The binder covers a patch of a MarR family DNA-binding transcriptional regulator from Eubacteriales, formed by helices, neighbouring loops and part of a strand. The surface mixes nonpolar side chains with polar and charged ones, and the 65-residue minibinder meets it with two helices.

Target sequence: MEQNLQQQLNTLKRLYKESDDLYRGIASRFGLTDTAFWILYAISHTEGDCTQNDLCNNWFYPVQTINSSVSKLQKEGLVWLETIPGTRNRKRILLTEAGEQFTERIISKIDELEEEAFLMFTDEERETYISLYQRYNENIRRERDRVLGTLTGL

Starting binder: MKRRKSRAERELEDVRRRYRKVGRAFMEKLRAGTLTPEDREEFLKQAAEFQERIRKLRAEIAAEQ

Predicted structure:
């Protein structure tokens, strides 16, 4: 059966939405927004001390989203902030012992789910999947720059 | 592997053990849906106290080296 390019792109967008939907409702079981839940996930997967820069640069969260979500996680008892020694206002984000338990019991189950799903691919399929995703993001970045220039440089 | 620990090191282990127990109790209530606002406020107070004590003990241990 033939698929045109637009049909393939629509399929890809629908799959993206379906993937997000598979995680619906998990955060709310714990009194968290989806955003706060996934920022907590990012904190728990950051090697060493986690800073606002790590969340912004490695996880692509906007700064205002980080500030509001970390404040909520702190009020919920899952994280706390510590001033980095030798600085006046630079802070690292640490898990409380409740946050550590959350990681061990809840976030680890998401890791297990995703690992099992990913293991259903061959090694070659996983490598190809990652490579194609990286290349597509690079292609989008290049085309975005061209399109934005067209929008402004009449 | 040393059996000779300083007083600060022994106290740090005890404080961490107590903090871990409190965190586990909090998480059990969170999972069960029985965590009250009072439970959360109590945990926040206890956690701040544990965190400050741990910070001081770690500074003491570092100064011993």
């Amino acid at each position: 059966m033939e698929q045109n390019l637009q049909q393939q792109l629509n399929t890809l967008k629908r799959l993206y939405k379906e993937s997000d939907d598979l995680y619906r409702g998990i955060a709310s079981r714990f009194g968290l927004t989806d955003t706060a839940f996934w920022i907590l996930y990012a904190i728990s997967h950051t090697e060493g001390d986690c800073t606002q820069n790590d969340l912004c640069n490695n996880w692509f969260y906007p700064v205002q989203t980080i500030n509001s979500s970390v404040s909520k996680l702190q009020k919920e008892g899952l994280v706390w902030l510590e001033t980095i020694p030798g600085t006046r206002n630079r802070k690292r984000i640490l898990l409380t012992e409740a946050g550590e338990q959350f990681t061990e019991r809840i976030i680890s189950k998401i890791d297990e789910l995703e690992e099992e799903a990913f293991l259903m691919f061959t090694d070659e399929e996983r490598e190809t999947y990652i490579s194609l995703y990286q290349r597509y993001n690079e292609n989008i970045r290049r085309e975005r720059d061209r399109v934005l220039g067209t929008l402004t440089g009449l | 592997m040393k059996r000779r620990k300083s007083r600060a090191e022994r106290e740090l282990e005890d404080v961490r053990r107590r903090y871990r127990k409190v965190g586990r109790a909090f998480m059990e209530k969170l999972r069960a849906g029985t965590l009250t606002p009072e439970d959360r406020e109590e945990f926040l107070k206890q956690a701040a106290e544990f965190q400050e004590r741990i910070r001081k003990l770690r500074a003491e241990i570092a100064a011993e080296q």

All structures and outcomes here are computed predictions, and none is a measurement. Each design makes one substitution in the reference, meaning the best binder so far, which is initially the starting sequence.

Q: Glu28, on the binder's first helix, grazes target Arg105. How would you characterise the predicted outcome of E28W?

A: Greatly impaired binding is predicted. The binder can no longer be placed reliably, perhaps because it loses a negative charge near the arginine.

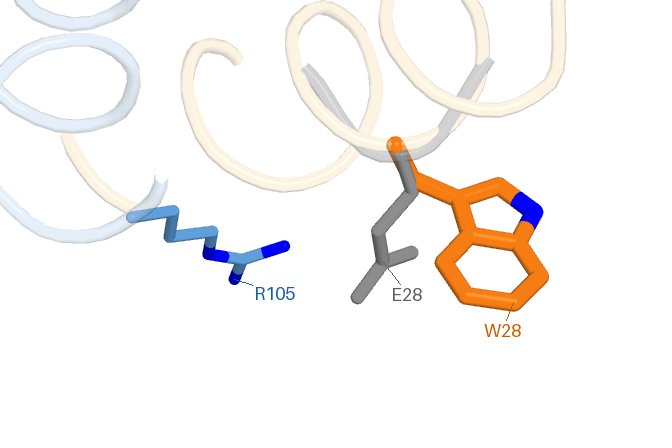
E28W is overlaid on the reference pose, with the old side chain gray, the new one orange and target Arg105 blue. These views use one predicted model apiece and draw its polar contacts as dashes; only those that persist from model to model count as bonds in the text.

Q: What is the expected effect of E28Q, at the same glutamate beside target Arg105?

A: It is expected to diminish binding sharply, again with no dependable placement. Glutamine keeps roughly the size of glutamate, so the charge is probably what matters.

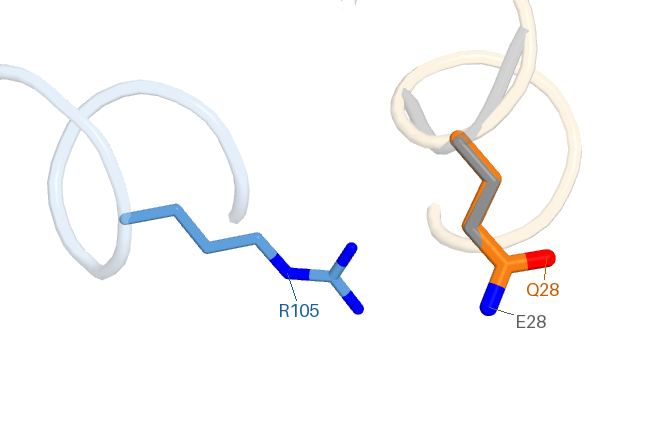
E28Q is overlaid on the reference pose beside target Arg105.

Q: Binder Leu30, in the first helix, rests against target Phe30 and Phe102. What happens to affinity with L30W?

A: Predicted affinity rises, and this design becomes the reference. Trp30 contacts target Phe30, Glu76 and Leu78 and hydrogen-bonds to the Phe30 backbone, while binder Met27 gains contact with target Ala98. The indole likely suits this spot by combining a broad nonpolar face with a hydrogen-bond donor.

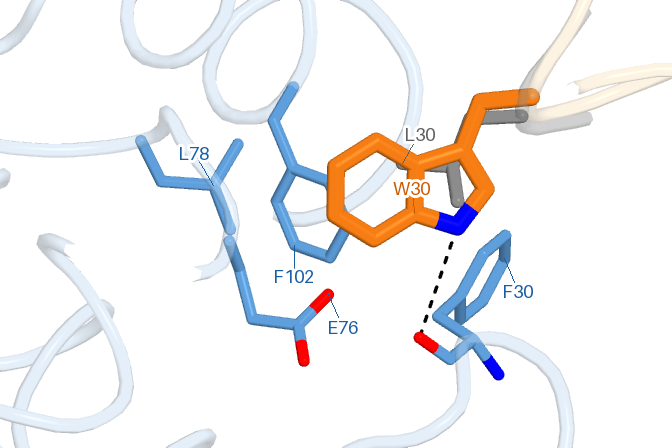
L30W is shown with target Phe30, Glu76, Leu78 and Phe102.

Q: Binder Tyr19, in the first helix, lies against target Thr96 and Glu97 and hydrogen-bonds to the Glu97 backbone. Does Y19W raise binding?

A: It doesn't; it greatly lowers predicted binding. No trustworthy complex emerges. The bulkier ring presumably cannot reproduce the bond made by tyrosine's hydroxyl.

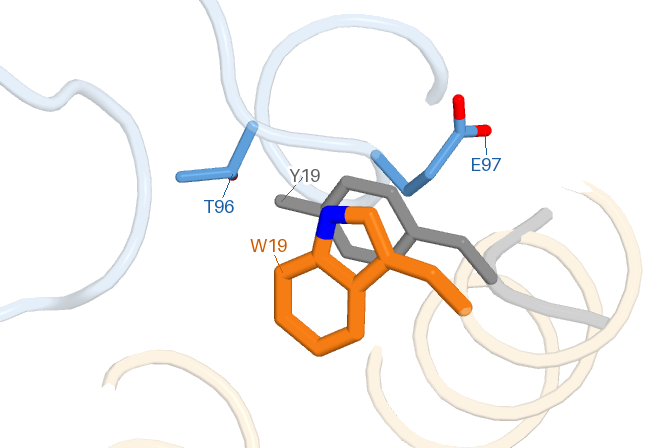
Y19W is shown with target Thr96 and Glu97.

Q: Binder Arg31, in the first helix, sits near another positive charge, target Arg105. Is binding worse or better with R31F?

A: Better, by prediction, and the substitution joins the reference. Phe31 nestles against target Phe30, Phe102, Arg105 and Ile106. It probably both relieves charge repulsion and covers nonpolar surface.

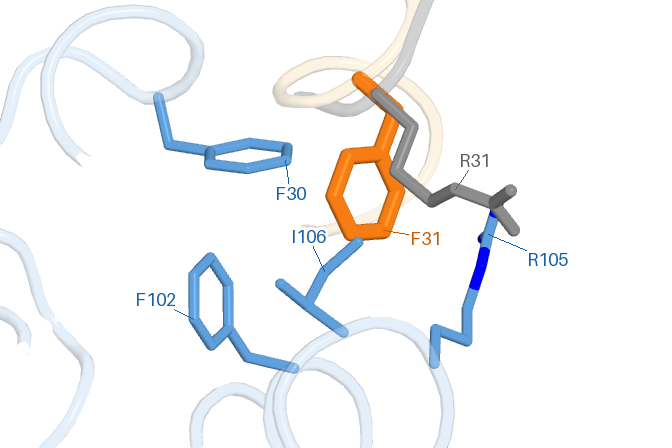
R31F is shown with target Phe30, Phe102, Arg105 and Ile106.

Q: Binder Tyr19 contacts target Thr96 and Glu97, bonding to the latter's backbone. How would you characterise the outcome of Y19H?

A: Severely impaired binding in the model. His19 retains contact with target Glu97 but loses Thr96 and the hydrogen bond, likely because its reach is too short.

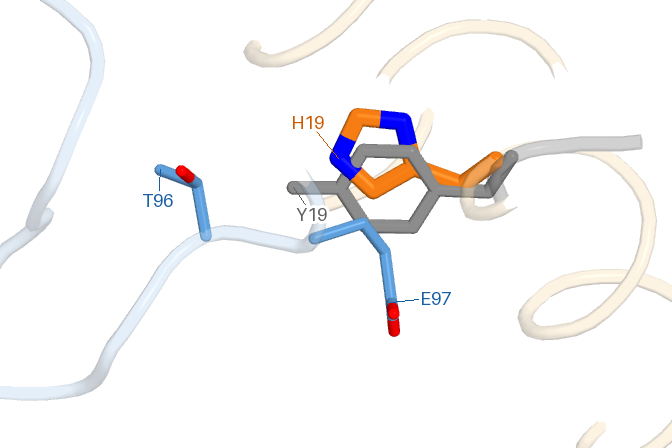
Y19H appears beside target Thr96 and Glu97.

Q: Binder Arg24, in the first helix, only brushes target Gln101. In short, what is the expected effect of R24G?

A: Essentially none is expected, and the reference stands. Gly24 also brushes target Gln101, which gains a backbone hydrogen bond with binder Arg20 and loses contact with binder Met27. The Arg24 side chain seems to contribute little.

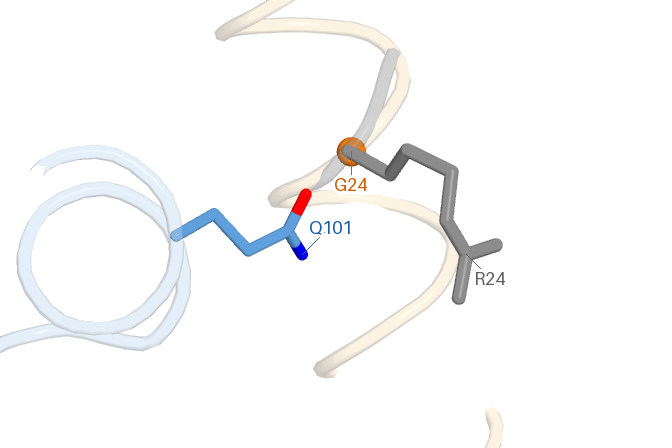
R24G appears beside target Gln101.

Q: Binder Arg40, in the second helix, lies against target Glu76, forming a salt bridge and a hydrogen bond to its backbone. What happens to affinity with R40L?

A: Predicted affinity falls steeply. Leu40 merely skims target Lys75 and Glu76, and binder Tyr19 and Trp30 lose their hydrogen bonds to the target backbone. A new salt bridge from binder Arg16 to target Glu97 apparently cannot offset the missing polar contacts.

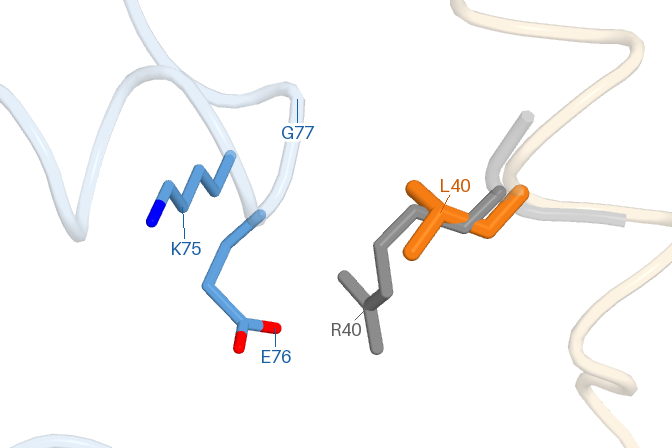
R40L is shown with target Lys75, Glu76 and Gly77.

Q: Does R40E, replacing the same arginine paired with target Glu76, raise binding?

A: It doesn't; predicted binding drops heavily, and the binder's position becomes uncertain. The substitution probably turns attraction to that glutamate into repulsion.

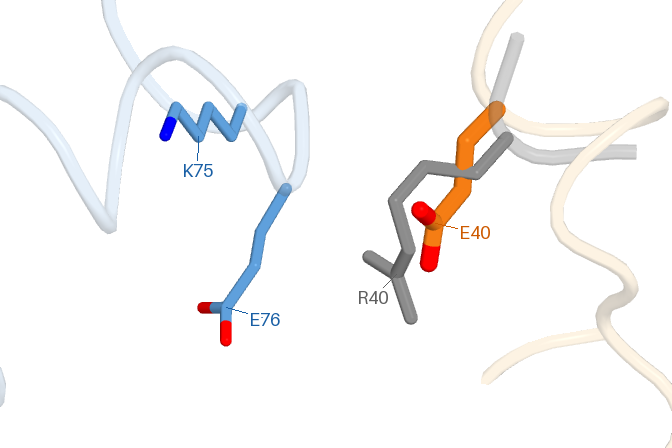
R40E is shown with target Lys75 and Glu76.

Q: Binder Arg24 makes only glancing contact with target Gln101. Is binding worse or better with R24N?

A: Neither; predicted binding is about the same, so Arg24 stays. Asn24 lightly touches target Gln101 and Arg105, again suggesting a tolerant position.

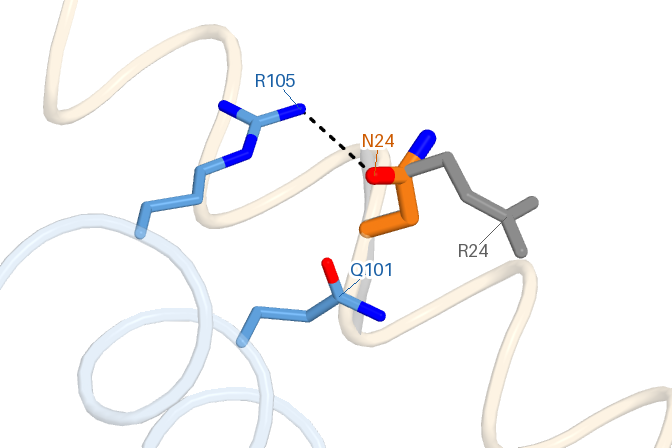
R24N appears beside target Gln101 and Arg105.

Q: Binder Gly23, in the first helix, just reaches target Glu97, Ala98 and Gln101. How would you characterise the outcome of G23N?

A: Strongly impaired binding is predicted, with no convincing bound arrangement. Asparagine may be too large or too polar for the gap between binder and target helices.

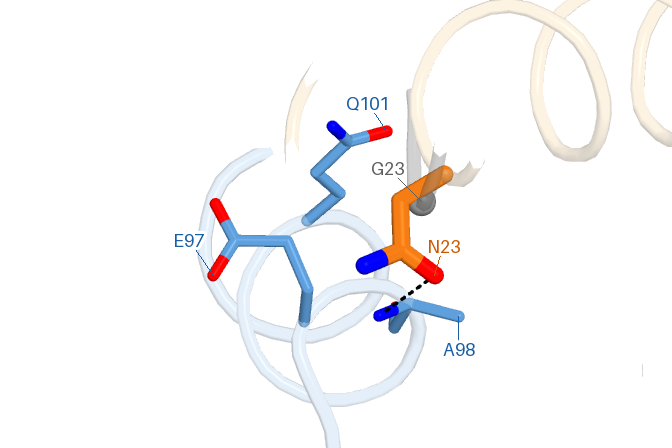
G23N is shown with target Glu97, Ala98 and Gln101.

Q: Binder Phe26, in the first helix, leans on target Ala98. What is the expected effect of F26K?

A: It is expected to diminish binding greatly. The complex cannot be modelled with confidence, plausibly because a flexible, charged chain replaces a ring that covers nonpolar surface.

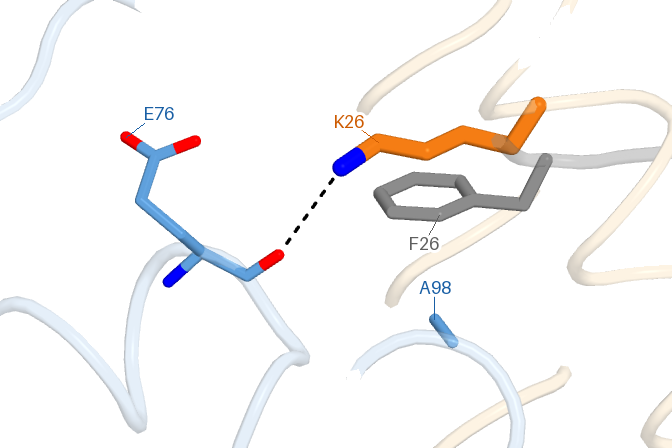
F26K is shown with target Glu76 and Ala98.

Q: Binder Leu44, in the second helix, skirts target Gln74, Lys75 and Gly77. What happens to affinity with L44F?

A: Computed affinity falls a long way. Phe44 presses against target Lys75 and Gly77, but binder Tyr19 loses contact with target Thr96, and binder Trp30 loses its hydrogen bond. The added bulk may nudge the binder away from more valuable contacts.

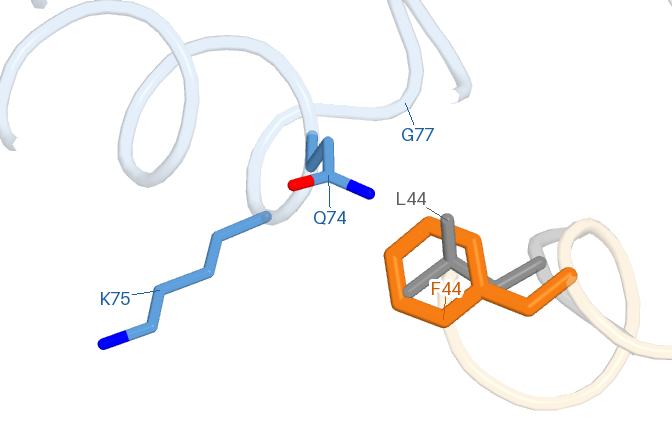
L44F appears with target Gln74, Lys75 and Gly77.

Q: Binder Arg20, in the first helix, rests on target Glu97. Does R20K raise binding?

A: It doesn't; predicted binding is roughly flat, and the reference is retained. Lys20 only grazes target Glu97 and Gln101. Keeping a positive charge near the glutamate may be enough.

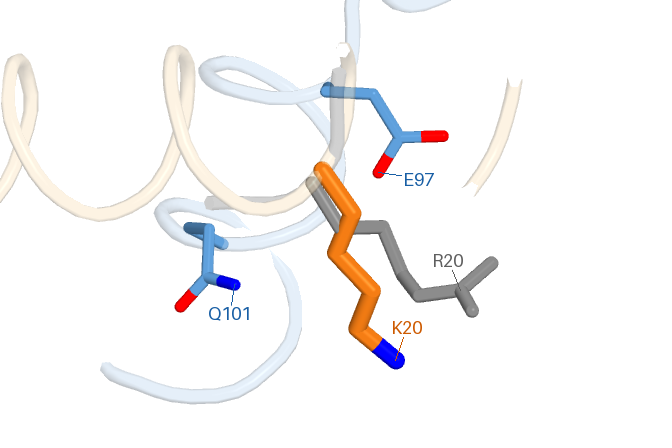
R20K appears beside target Glu97 and Gln101.

Q: Binder Tyr19 touches target Thr96 and bonds to the backbone of target Glu97. Is binding worse or better with Y19F?

A: Much worse, by prediction. Phe19 still meets target Glu97 but lacks the hydrogen bond, and both it and binder Phe43 lose target Thr96, although binder Arg20 gains a salt bridge to Glu97. Only the hydroxyl is removed, which points to that group as tyrosine's key feature.

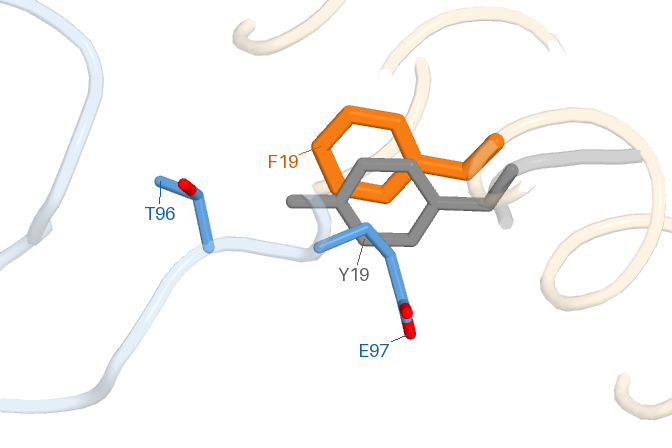
Y19F is shown with target Thr96 and Glu97.

Q: Binder Met27, in the first helix, contacts target Ala98, Gln101 and Phe102. How would you characterise the outcome of M27V?

A: Improved binding is predicted, making this the reference. Val27 keeps target Ala98 and Gln101, while binder Trp30 takes over the contact with target Phe102. The smaller side chain may leave room for the tryptophan to settle.

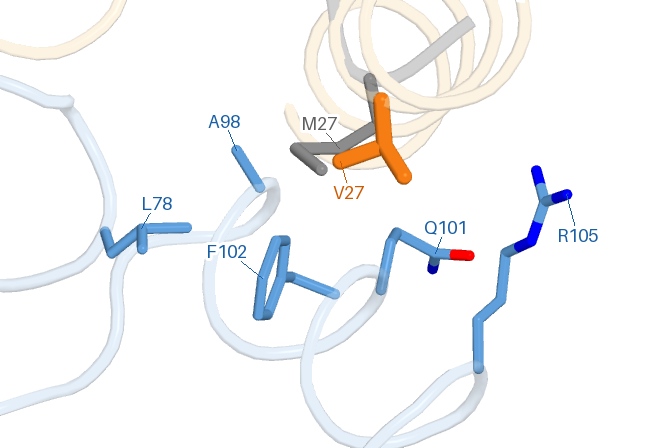
M27V is shown with target Leu78, Ala98, Gln101, Phe102 and Arg105.

Q: Binder Arg40 holds target Glu76 by both side chain and backbone. What is the expected effect of R40Y?

A: It is expected to diminish binding sharply. Tyr40 touches Glu76 without the salt bridge or hydrogen bond, the likely cause. Elsewhere, binder Trp30 reaches target Leu32, and target Gln101 trades contact with binder Val27 for a backbone hydrogen bond with binder Arg20.

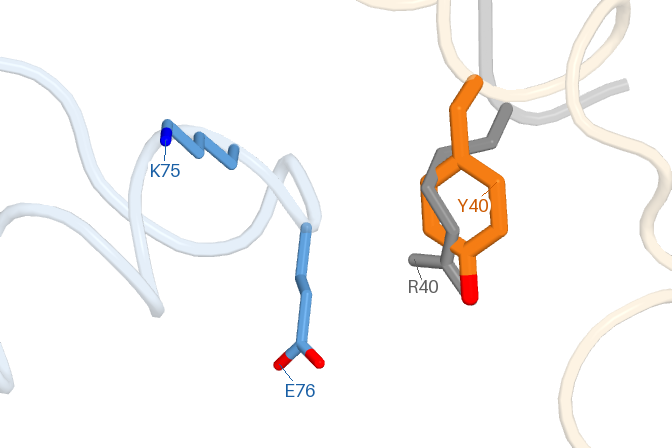
R40Y appears beside target Lys75 and Glu76.

Q: Binder Gly23 lightly touches target Glu97, Ala98 and Gln101. What happens to affinity with G23A?

A: Predicted affinity holds about steady, so glycine stays. Ala23 fits against target Glu97 and Ala98. Target Gln101 gains backbone hydrogen bonds with binder Arg20 and Arg24 but loses packing with Arg24 and Val27, and binder Phe43 loses target Thr96. A methyl group seems to fit, with gains and losses cancelling.

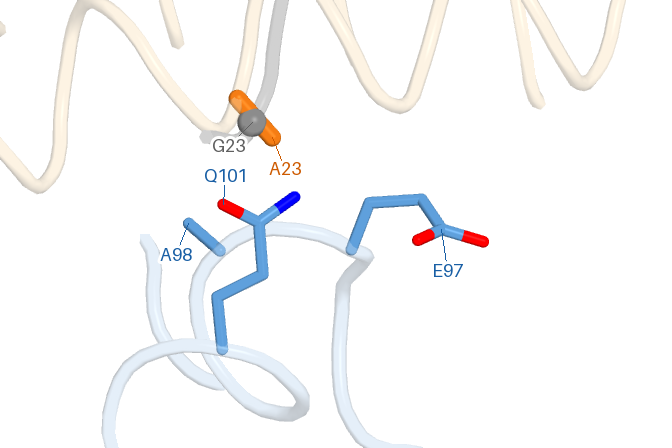
G23A is shown with target Glu97, Ala98 and Gln101.

Q: Does R40A, shortening the binder arginine that bonds to target Glu76, raise binding?

A: It doesn't; it lowers predicted binding greatly. Ala40 makes no lasting target contact, though binder Trp30 gains target Leu32. Losing the polar grip on target Glu76 is again the probable reason.

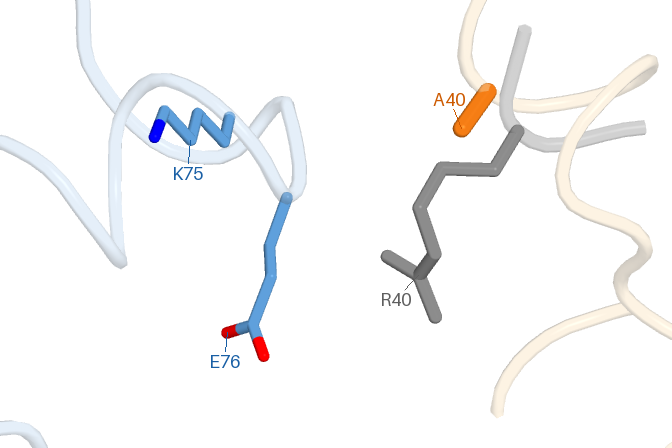
R40A is shown with target Lys75 and Glu76.

The best design overall carries L30W, R31F and M27V. It has a confidently modelled interface and is predicted to bind far better than the starting binder.

Final binder: MKRRKSRAERELEDVRRRYRKVGRAFVEKWFAGTLTPEDREEFLKQAAEFQERIRKLRAEIAAEQ

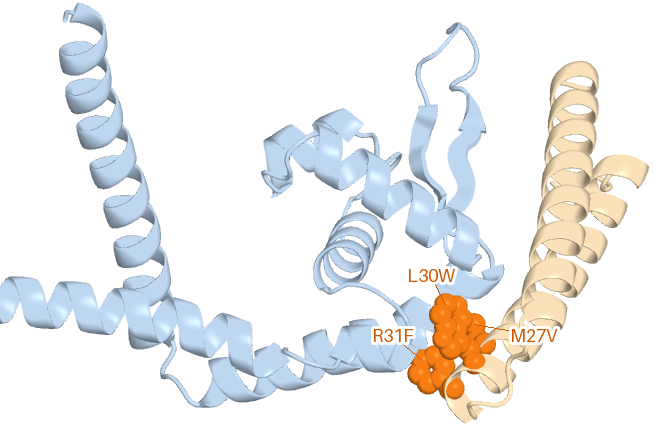
The whole final complex shows the target in pale blue and the binder in pale orange, with the side chains changed from the start as orange spheres.

The predictions favor aromatic side chains at binder positions 30 and 31, covering the nonpolar patch of target Phe30, Leu78, Phe102 and Ile106, with a compact valine nearby at 27. They also favor polar anchors: binder Tyr19 bonded to the backbone of target Glu97, binder Arg40 paired with target Glu76, and binder Glu28, which forms a salt bridge with target Arg105 in the final model. Binder Phe26 is preferred to lysine against target Ala98. Binder Phe43 covers target Gly77, Thr96 and Ala98, and binder Gln51 meets target Trp80, though neither is tested by substitution.

On the binder, position 20 tolerates lysine, 23 alanine, and 24 glycine or asparagine. The predictions advise against replacing the polar anchors, keeping arginine at 31 beside target Arg105, or enlarging position 23 to asparagine or 44 to phenylalanine.